The target is cytidylate kinase from Acidithrix ferrooxidans.

Target sequence: MTHVICVSGHIGSGKTTLCWSLAETLSGCHVRSFGDVVRARAQAQGLPSTRLSLQEVGSAMIREGWHAFVSQLLVDLPGGFDVLIVDGIRHIGALSGIRDVMRDTQVVLVFLSCDANTLEGRLVQRGEALRVPRHAVEEEISGLAIIADIVLDATEPLEVIVETLVTYLGLTIQNAASEHEQRLIFDERC

Starting minibinder sequence: MDFDFDDEERDLLAEYIIEYIRDRPEELVENIKRLAKNLGVSEEDVYNFVVEILEEYFEKHGLDKETFESLVDKLYYYLFDGEEYKKYF

Here is the predicted structure of the unmutated complex.
Amino acid sequence: MTHVICVSGHIGSGKTTLCWSLAETLSGCHVRSFGDVVRARAQAQGLPSTRLSLQEVGSAMIREGWHAFVSQLLVDLPGGFDVLIVDGIRHIGALSGIRDVMRDTQVVLVFLSCDANTLEGRLVQRGEALRVPRHAVEEEISGLAIIADIVLDATEPLEVIVETLVTYLGLTIQNAASEHEQRLIFDERC
Amino acid sequence: MDFDFDDEERDLLAEYIIEYIRDRPEELVENIKRLAKNLGVSEEDVYNFVVEILEEYFEKHGLDKETFESLVDKLYYYLFDGEEYKKYF
Repeated sequence: MTHVICVSGHIGSGKTTLCWSLAETLSGCHVRSFGDVVRARAQAQGLPSTRLSLQEVGSAMIREGWHAFVSQLLVDLPGGFDVLIVDGIRHIGALSGIRDVMRDTQVVLVFLSCDANTLEGRLVQRGEALRVPRHAVEEEISGLAIIADIVLDATEPLEVIVETLVTYLGLTIQNAASEHEQRLIFDERC
Repeated sequence: MDFDFDDEERDLLAEYIIEYIRDRPEELVENIKRLAKNLGVSEEDVYNFVVEILEEYFEKHGLDKETFESLVDKLYYYLFDGEEYKKYF
């Protein structure tokens, strides 16, 4: 395994769809999510799969430490693949933990961002937009988006988003590889 | 909104931003501009958030104020292009 692609984004930005479409394009990928880890922990504890229960379990796992939590992504991960895709990180601690646990990999942070109209509609659907002042919109300023290696526009068609990301990943891998003067990169195989 | 920025997250964010300003300031600027556009806020609003994060970090850890000022000034020039200073006339 040489690369870890961490996908983050605003709620409802299509992160999971992007992750699976990317995995179909790249070959030799696996997709893991912290949400699946939390659900597995809740199930092992005999807890319900309600939003509140999963939030409590997830919070407890974070308090236990990001190193242990990240290590659960790797449980039963088969060998012989090049790319791990981590769906739906929401904490900078997750990014740091991934870099610590997987030190000999290149970790790429991708943020899938929404326009203001789309975000506002999602807040209205959650019953928050009309009661939300200007400061609440600024709270959607994600630290992950600011420090992301690439920020993608969720309002674009999926195939455009995937093509942009694949092109970026090819350039990133090509830049690292040019120090060694060789490459068969993702682009060569598509 | 379930975005959670506790003290540890803010420290980590500051550390990543410092590295970004030092190593990849143009890419950080691109991220700031894109985020501002997508959220419908000004680039100055996002810049001010970054300044707040760094200021809190430097104060909390008793770090050198001149270093803080150098970082935020560098980001300001990359984002708002100090060479375009003439445009303010």

All structures and binding outcomes described here are computed, and none has been checked by experiment.

Computationally, the binder carrying phenylalanine 3 to leucine binds comparably to the starting design. Neither side chain makes steady contact with the target from this loop position, so the mutation appears to have little to disturb. The starting design remains the best so far.

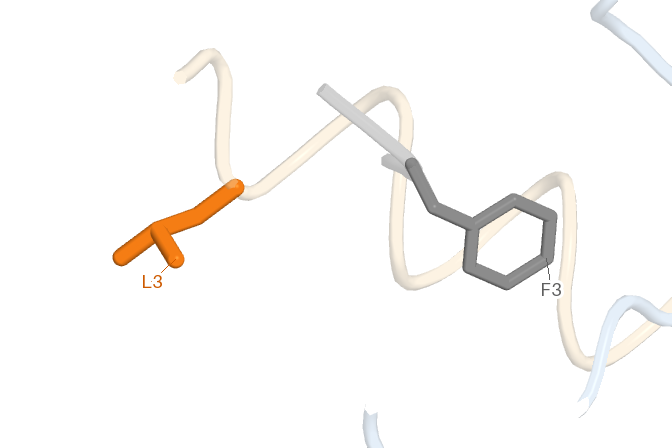
Phenylalanine 3 to leucine, with the old binder overlaid on the new pose, the old side chain gray and the new orange; target residues, blue elsewhere, are too distant to appear. The close-ups each come from a single predicted structure, whose polar contacts are dashed; the text goes by what most predictions agree on, which may be fewer bonds.

In the model, tyrosine 16 to valine renders the binder far less sticky toward the target. From the first helix, the tyrosine lies against the target's Ile92, Leu95 and Ile147 and hydrogen-bonds to its Ser96. Valine reaches only Ile147, which suggests that a short side chain cannot span this hydrophobic patch.

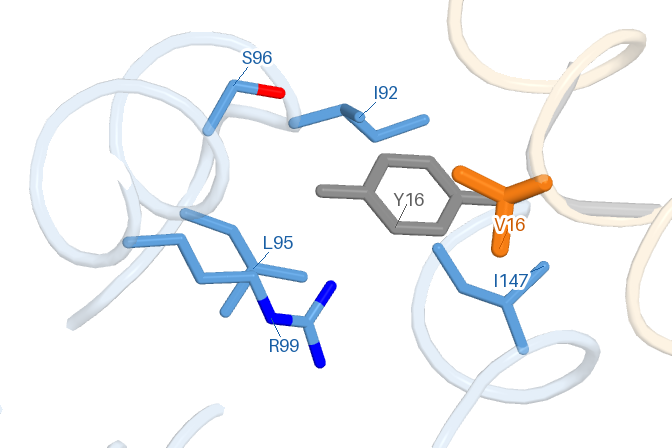
Tyrosine 16 to valine, with target Ile92, Leu95, Ser96, Arg99 and Ile147.

The predicted outcome for methionine 1 to asparagine, asparagine 31 to arginine, serine 42 to methionine and phenylalanine 49 to tyrosine together is a large loss. Binder positions 1 and 42 make no steady contact, and Tyr49 extends to target Glu138 and Ile141. In the second helix, Asn31 hydrogen-bonds to the target backbone at Ile146 and Ala148, whereas arginine bonds at Ala148 and Asp149. The pose shifts, and binder Leu28 leaves target Ile146. The longer arginine may fit poorly, though its effect is not isolated.

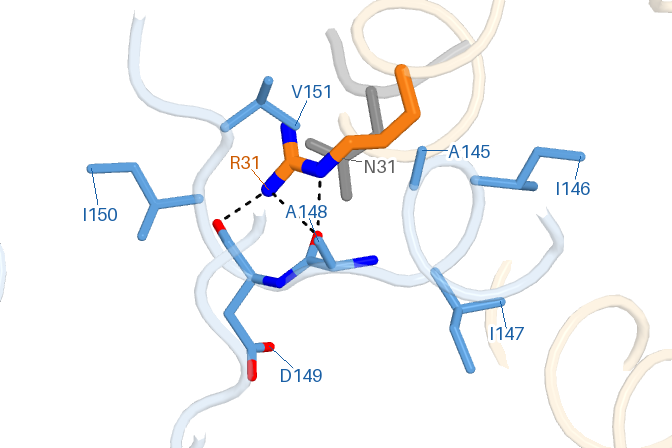
Asparagine 31 to arginine, beside target residues Ala145 through Val151.

With phenylalanine 3 to tyrosine, tyrosine 16 to lysine, leucine 39 to arginine and phenylalanine 49 to serine, the binder is computed to bind much more weakly than the best design so far. In a shifted pose, Arg39 trades hydrophobic contact with target Ile141 for a salt bridge to Glu140 and a hydrogen bond to His10. Ser49 gives up target Ile146 for Ile141, and Lys16, like valine, retains only Ile147. The new polar contacts probably cannot repay the lost packing.

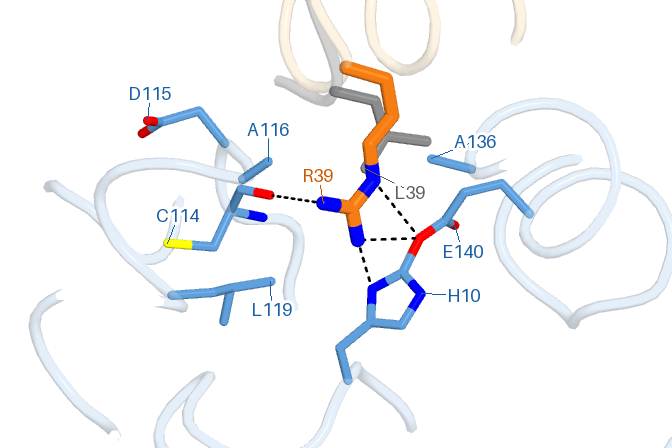
Leucine 39 to arginine, with target residues including His10, Ala136 and Glu140.

Combining aspartate 4 to asparagine, phenylalanine 5 to leucine, leucine 13 to alanine and arginine 24 to aspartate makes the modeled binder far less sticky. No reliable pose emerges, so only the old contacts offer clues. Binder Leu13 rests on target Ile92 and Gly143, and Arg24 forms a salt bridge with target Asp149. Alanine would remove much of that packing, and aspartate would set like charges together.

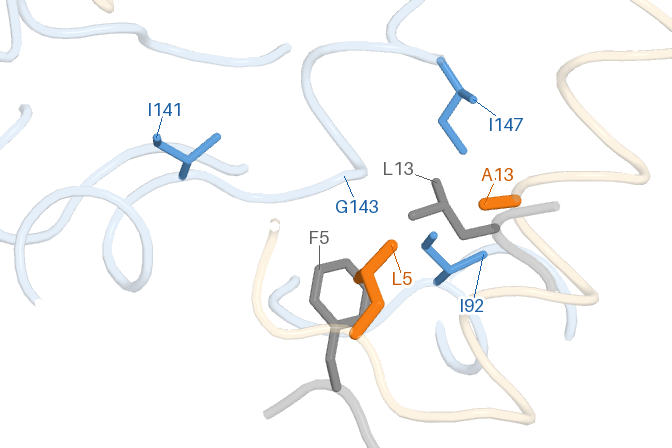
Phenylalanine 5 to leucine and leucine 13 to alanine, with target Ile92, Ile141, Gly143 and Ile147.

For phenylalanine 3 to methionine, aspartate 4 to asparagine, tyrosine 16 to methionine and leucine 28 to phenylalanine, the predicted result is a loss. Phe28 keeps the contact with target Ile146, although binder Leu35 loses its own. Met16 still covers the target's Ile92, Leu95 and Ile147, without the hydrogen bond to Ser96. That coverage may explain why the loss is smaller than with valine, but the other mutations cloud the comparison.

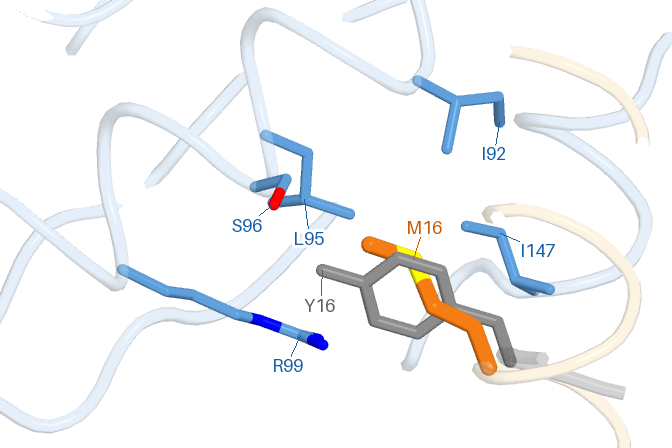
Tyrosine 16 to methionine, with target Ile92, Leu95, Ser96, Arg99 and Ile147.

Computationally, the binder carrying arginine 24 to histidine binds less well than the best design so far, still the starting one. The shorter, mostly neutral histidine loses the salt bridge from this loop to target Asp149 and finds no steady partner. The charge pair therefore seems to contribute.

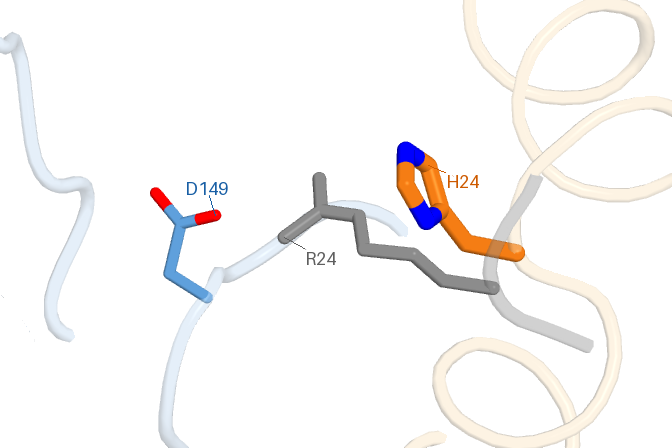
Arginine 24 to histidine, with target Asp149.

In the model, aspartate 4 to serine renders the binder stickier. Aspartate makes no steady contact and serine only grazes target Glu140, but the pose shifts: binder Phe3 settles on target Ser59, and Phe5 on Glu139 and Glu140. Binder Tyr16 loses its hydrogen bond to Ser96, so that bond appears dispensable. Removing a negative charge may let the loop approach the acidic stretch, although asparagine also removes it and appears only in losing combinations. This variant becomes the best design so far, and Ser4 is carried forward.

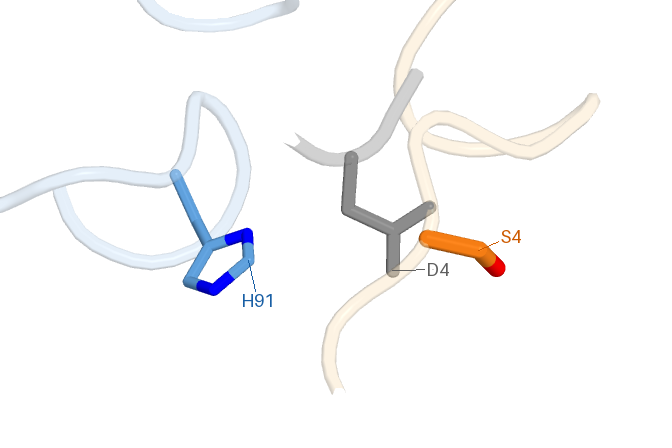
Aspartate 4 to serine, with target His91.

The computed outcome for aspartate 2 to lysine, glutamate 9 to tyrosine, leucine 13 to glycine and asparagine 31 to isoleucine, against the Ser4 design, is a large loss. The variant has no dependable pose. Glycine would strip away Leu13's packing against target Ile92, Gly143 and Ile147 and could weaken the helix, while isoleucine cannot make Asn31's side-chain hydrogen bonds. Either could be responsible.

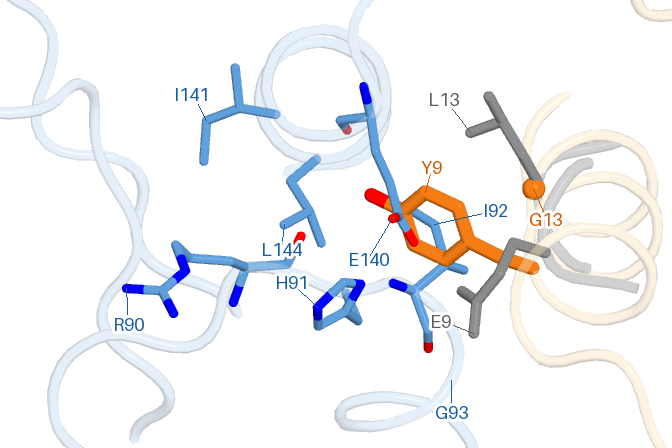
Glutamate 9 to tyrosine and leucine 13 to glycine, overlaid on the earlier pose near target His91, Ile92, Gly93 and Glu140.

The binder carrying phenylalanine 5 to methionine is predicted to bind more weakly than the best design so far. The ring lies along target Glu138, Glu139 and Glu140, while methionine misses Glu138. Binder Phe3 also leaves target Ser59 and Leu13 leaves Ile92, despite a new salt bridge from binder Arg10 to Glu139. The rigid ring may help seat the whole loop.

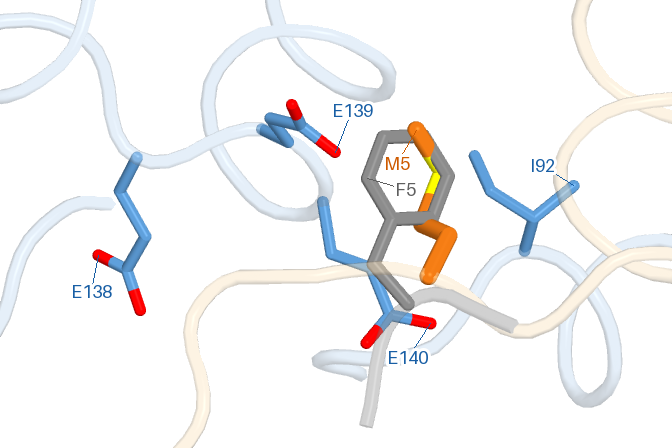
Phenylalanine 5 to methionine, with target Ile92, Glu138, Glu139 and Glu140.

Isoleucine 17 to phenylalanine renders the modeled binder less sticky. The ring keeps target Ile146 and adds Ile147, but binder Phe3, Tyr16 and Leu39 lose contact with target Ser59, Arg99 and Ala136, respectively. Other contacts form, so the explanation is uncertain, but extra bulk in the first helix may unsettle the surrounding fit.

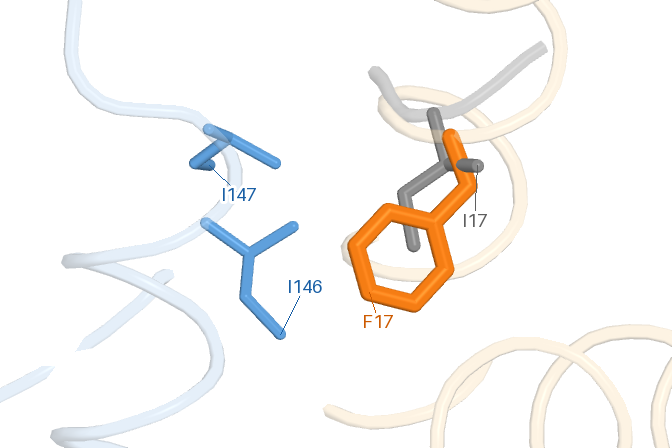
Isoleucine 17 to phenylalanine, with target Ile146 and Ile147.

The predicted outcome for phenylalanine 3 to leucine, leucine 12 to tyrosine, leucine 39 to isoleucine and aspartate 45 to asparagine is a loss. Tyr12 and Ile39 preserve their predecessors' contacts, and Asn45 gives up only a marginal one. Phe3, however, now rests against target Gly58, Ser59, Ile62 and His91, all of which leucine abandons. A mutation that is neutral in the starting pose may thus be costly in this one.

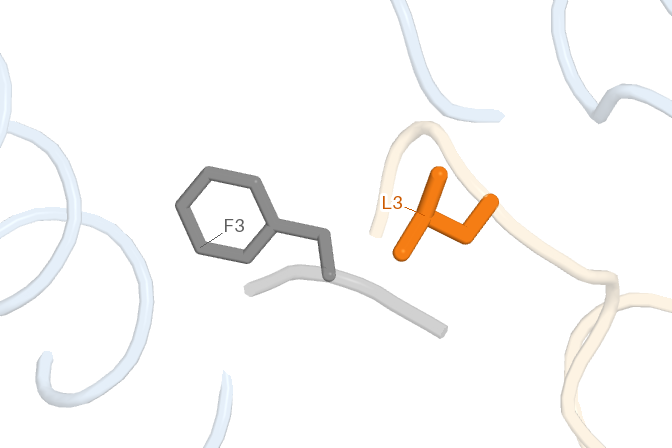
Phenylalanine 3 to leucine, with the old binder overlaid on the new pose and no target residue near enough to draw.

Computationally, the binder carrying aspartate 2 to lysine, phenylalanine 5 to methionine, tyrosine 20 to leucine and leucine 39 to glutamate binds far less well than the best design so far. The pose shifts, and Leu20 keeps target Ile147 but lacks the tyrosine's hydrogen bond to the Ala148 backbone. Glu39 exchanges packing on target Ala136 and Val137 for a salt bridge to Arg134, close to the like-charged Glu138. Both changes plausibly add to the cost already seen for Met5.

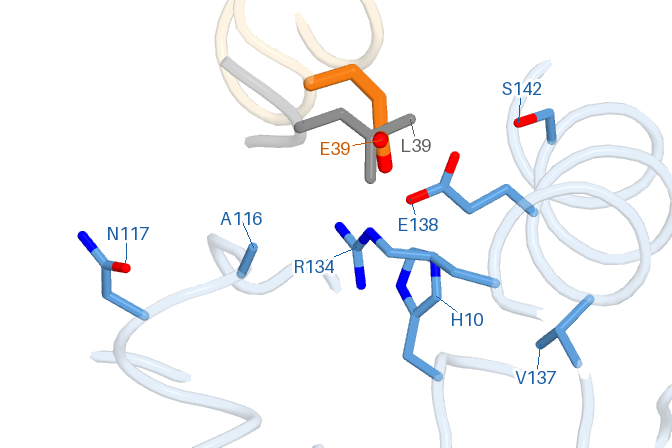
Leucine 39 to glutamate, with target residues including Arg134, Val137 and Glu138.

In the model, aspartate 2 to glutamate, phenylalanine 5 to leucine, leucine 12 to arginine and tyrosine 16 to histidine together leave the binder much less sticky. Leu5 misses target Glu138, and Arg12 loses Ser96. His16 holds only Ile147, giving up target Ile92, Leu95, Ser96 and Arg99. As with valine and lysine, uncovering this patch accompanies a large predicted loss.

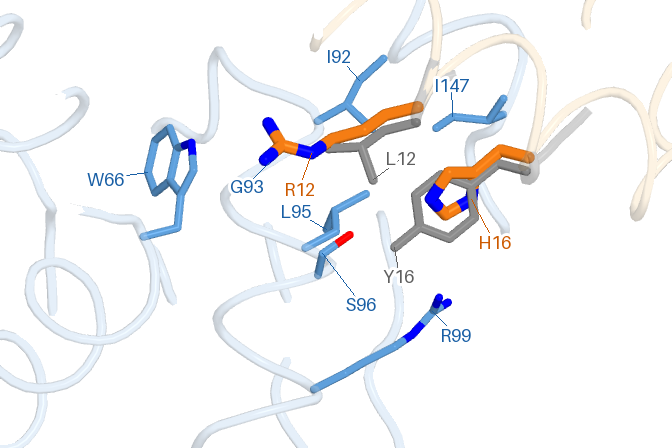
Tyrosine 16 to histidine and leucine 12 to arginine, with target residues including Ile92, Leu95, Ser96, Arg99 and Ile147.

The computed outcome for glutamate 9 to alanine, arginine 34 to lysine, phenylalanine 49 to tyrosine and tyrosine 76 to glycine is a gain. Ala9 forfeits hydrogen bonds to the target backbone at Ile92 and Gly93 but removes a negative charge beside target Glu140. Lys34 and Tyr49 add hydrogen bonds to the target backbone at Val151 and Glu138, respectively, while position 76 makes no steady contact. Reduced repulsion and the new bonds could each help, but none is isolated, and Tyr49 also appears in an earlier losing variant. All four mutations are carried forward in the new best design so far.

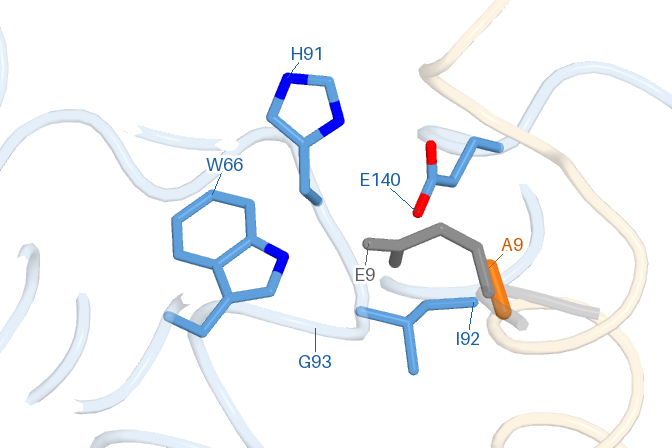
Glutamate 9 to alanine, with target Trp66, His91, Ile92, Gly93 and Glu140.

With phenylalanine 3 to tyrosine, asparagine 31 to arginine, valine 41 to isoleucine and tyrosine 49 to lysine, the binder is predicted to bind far more weakly than the best design so far. No trustworthy pose is found. All four original residues touch the target, with Val41 and Tyr49 both against target Val137, so the cause is unresolved. Arg31 does, however, accompany a large loss for the second time.

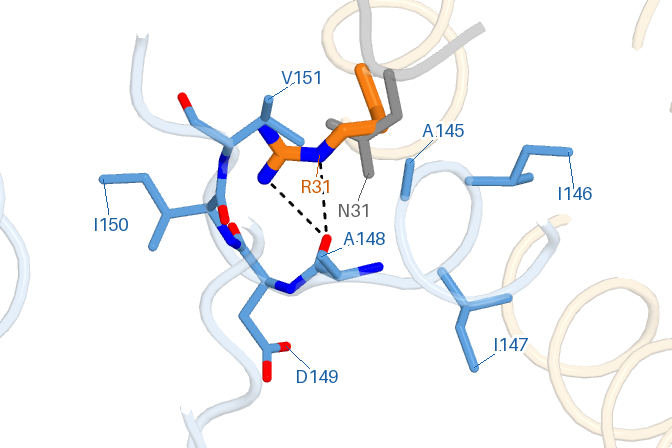
Asparagine 31 to arginine, with the target segment from Ala145 to Val151.

The best design overall carries aspartate 4 to serine, glutamate 9 to alanine, arginine 34 to lysine, phenylalanine 49 to tyrosine and tyrosine 76 to glycine. It is predicted to bind far better than the starting design, with a confidently modeled interface.

Final sequence: MDFSFDDEARDLLAEYIIEYIRDRPEELVENIKKLAKNLGVSEEDVYNYVVEILEEYFEKHGLDKETFESLVDKLGYYLFDGEEYKKYF

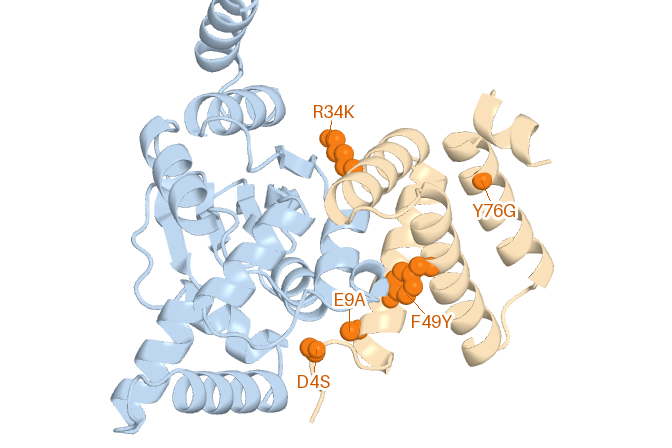
The final complex, with the target pale blue, the binder pale orange and side chains that differ from the start as orange spheres.

The predictions favor a binder that covers the target's Ile92, Leu95, Ile146 and Ile147 with well-fitted hydrophobic side chains: tyrosine at binder position 16, isoleucine at 17, and leucines at 12, 13, 28 and 35. Around this core, they favor Arg24 opposite target Asp149, and backbone hydrogen-bond partners in binder Tyr20, Asn31, Lys34 and Tyr49, though these four are never varied alone. Binder Asn38, left unchanged throughout, bonds to target Ser113 and Ala116. In the preferred pose, phenylalanines at binder positions 3 and 5 rest on target Ser59 and Ile62 and on Glu138 through Glu140, respectively. Small, uncharged residues at 4 and 9 appear to suit that acidic stretch.

The predictions disfavor a short side chain at binder position 16, extra bulk at 17, and loss of the ring at 5 or the positive charge at 24. On the weaker evidence of combined mutations, they also argue against shrinking Leu13, replacing Asn31, putting lysine or histidine at 16, or trading the hydrophobic contact at 39 for a salt bridge.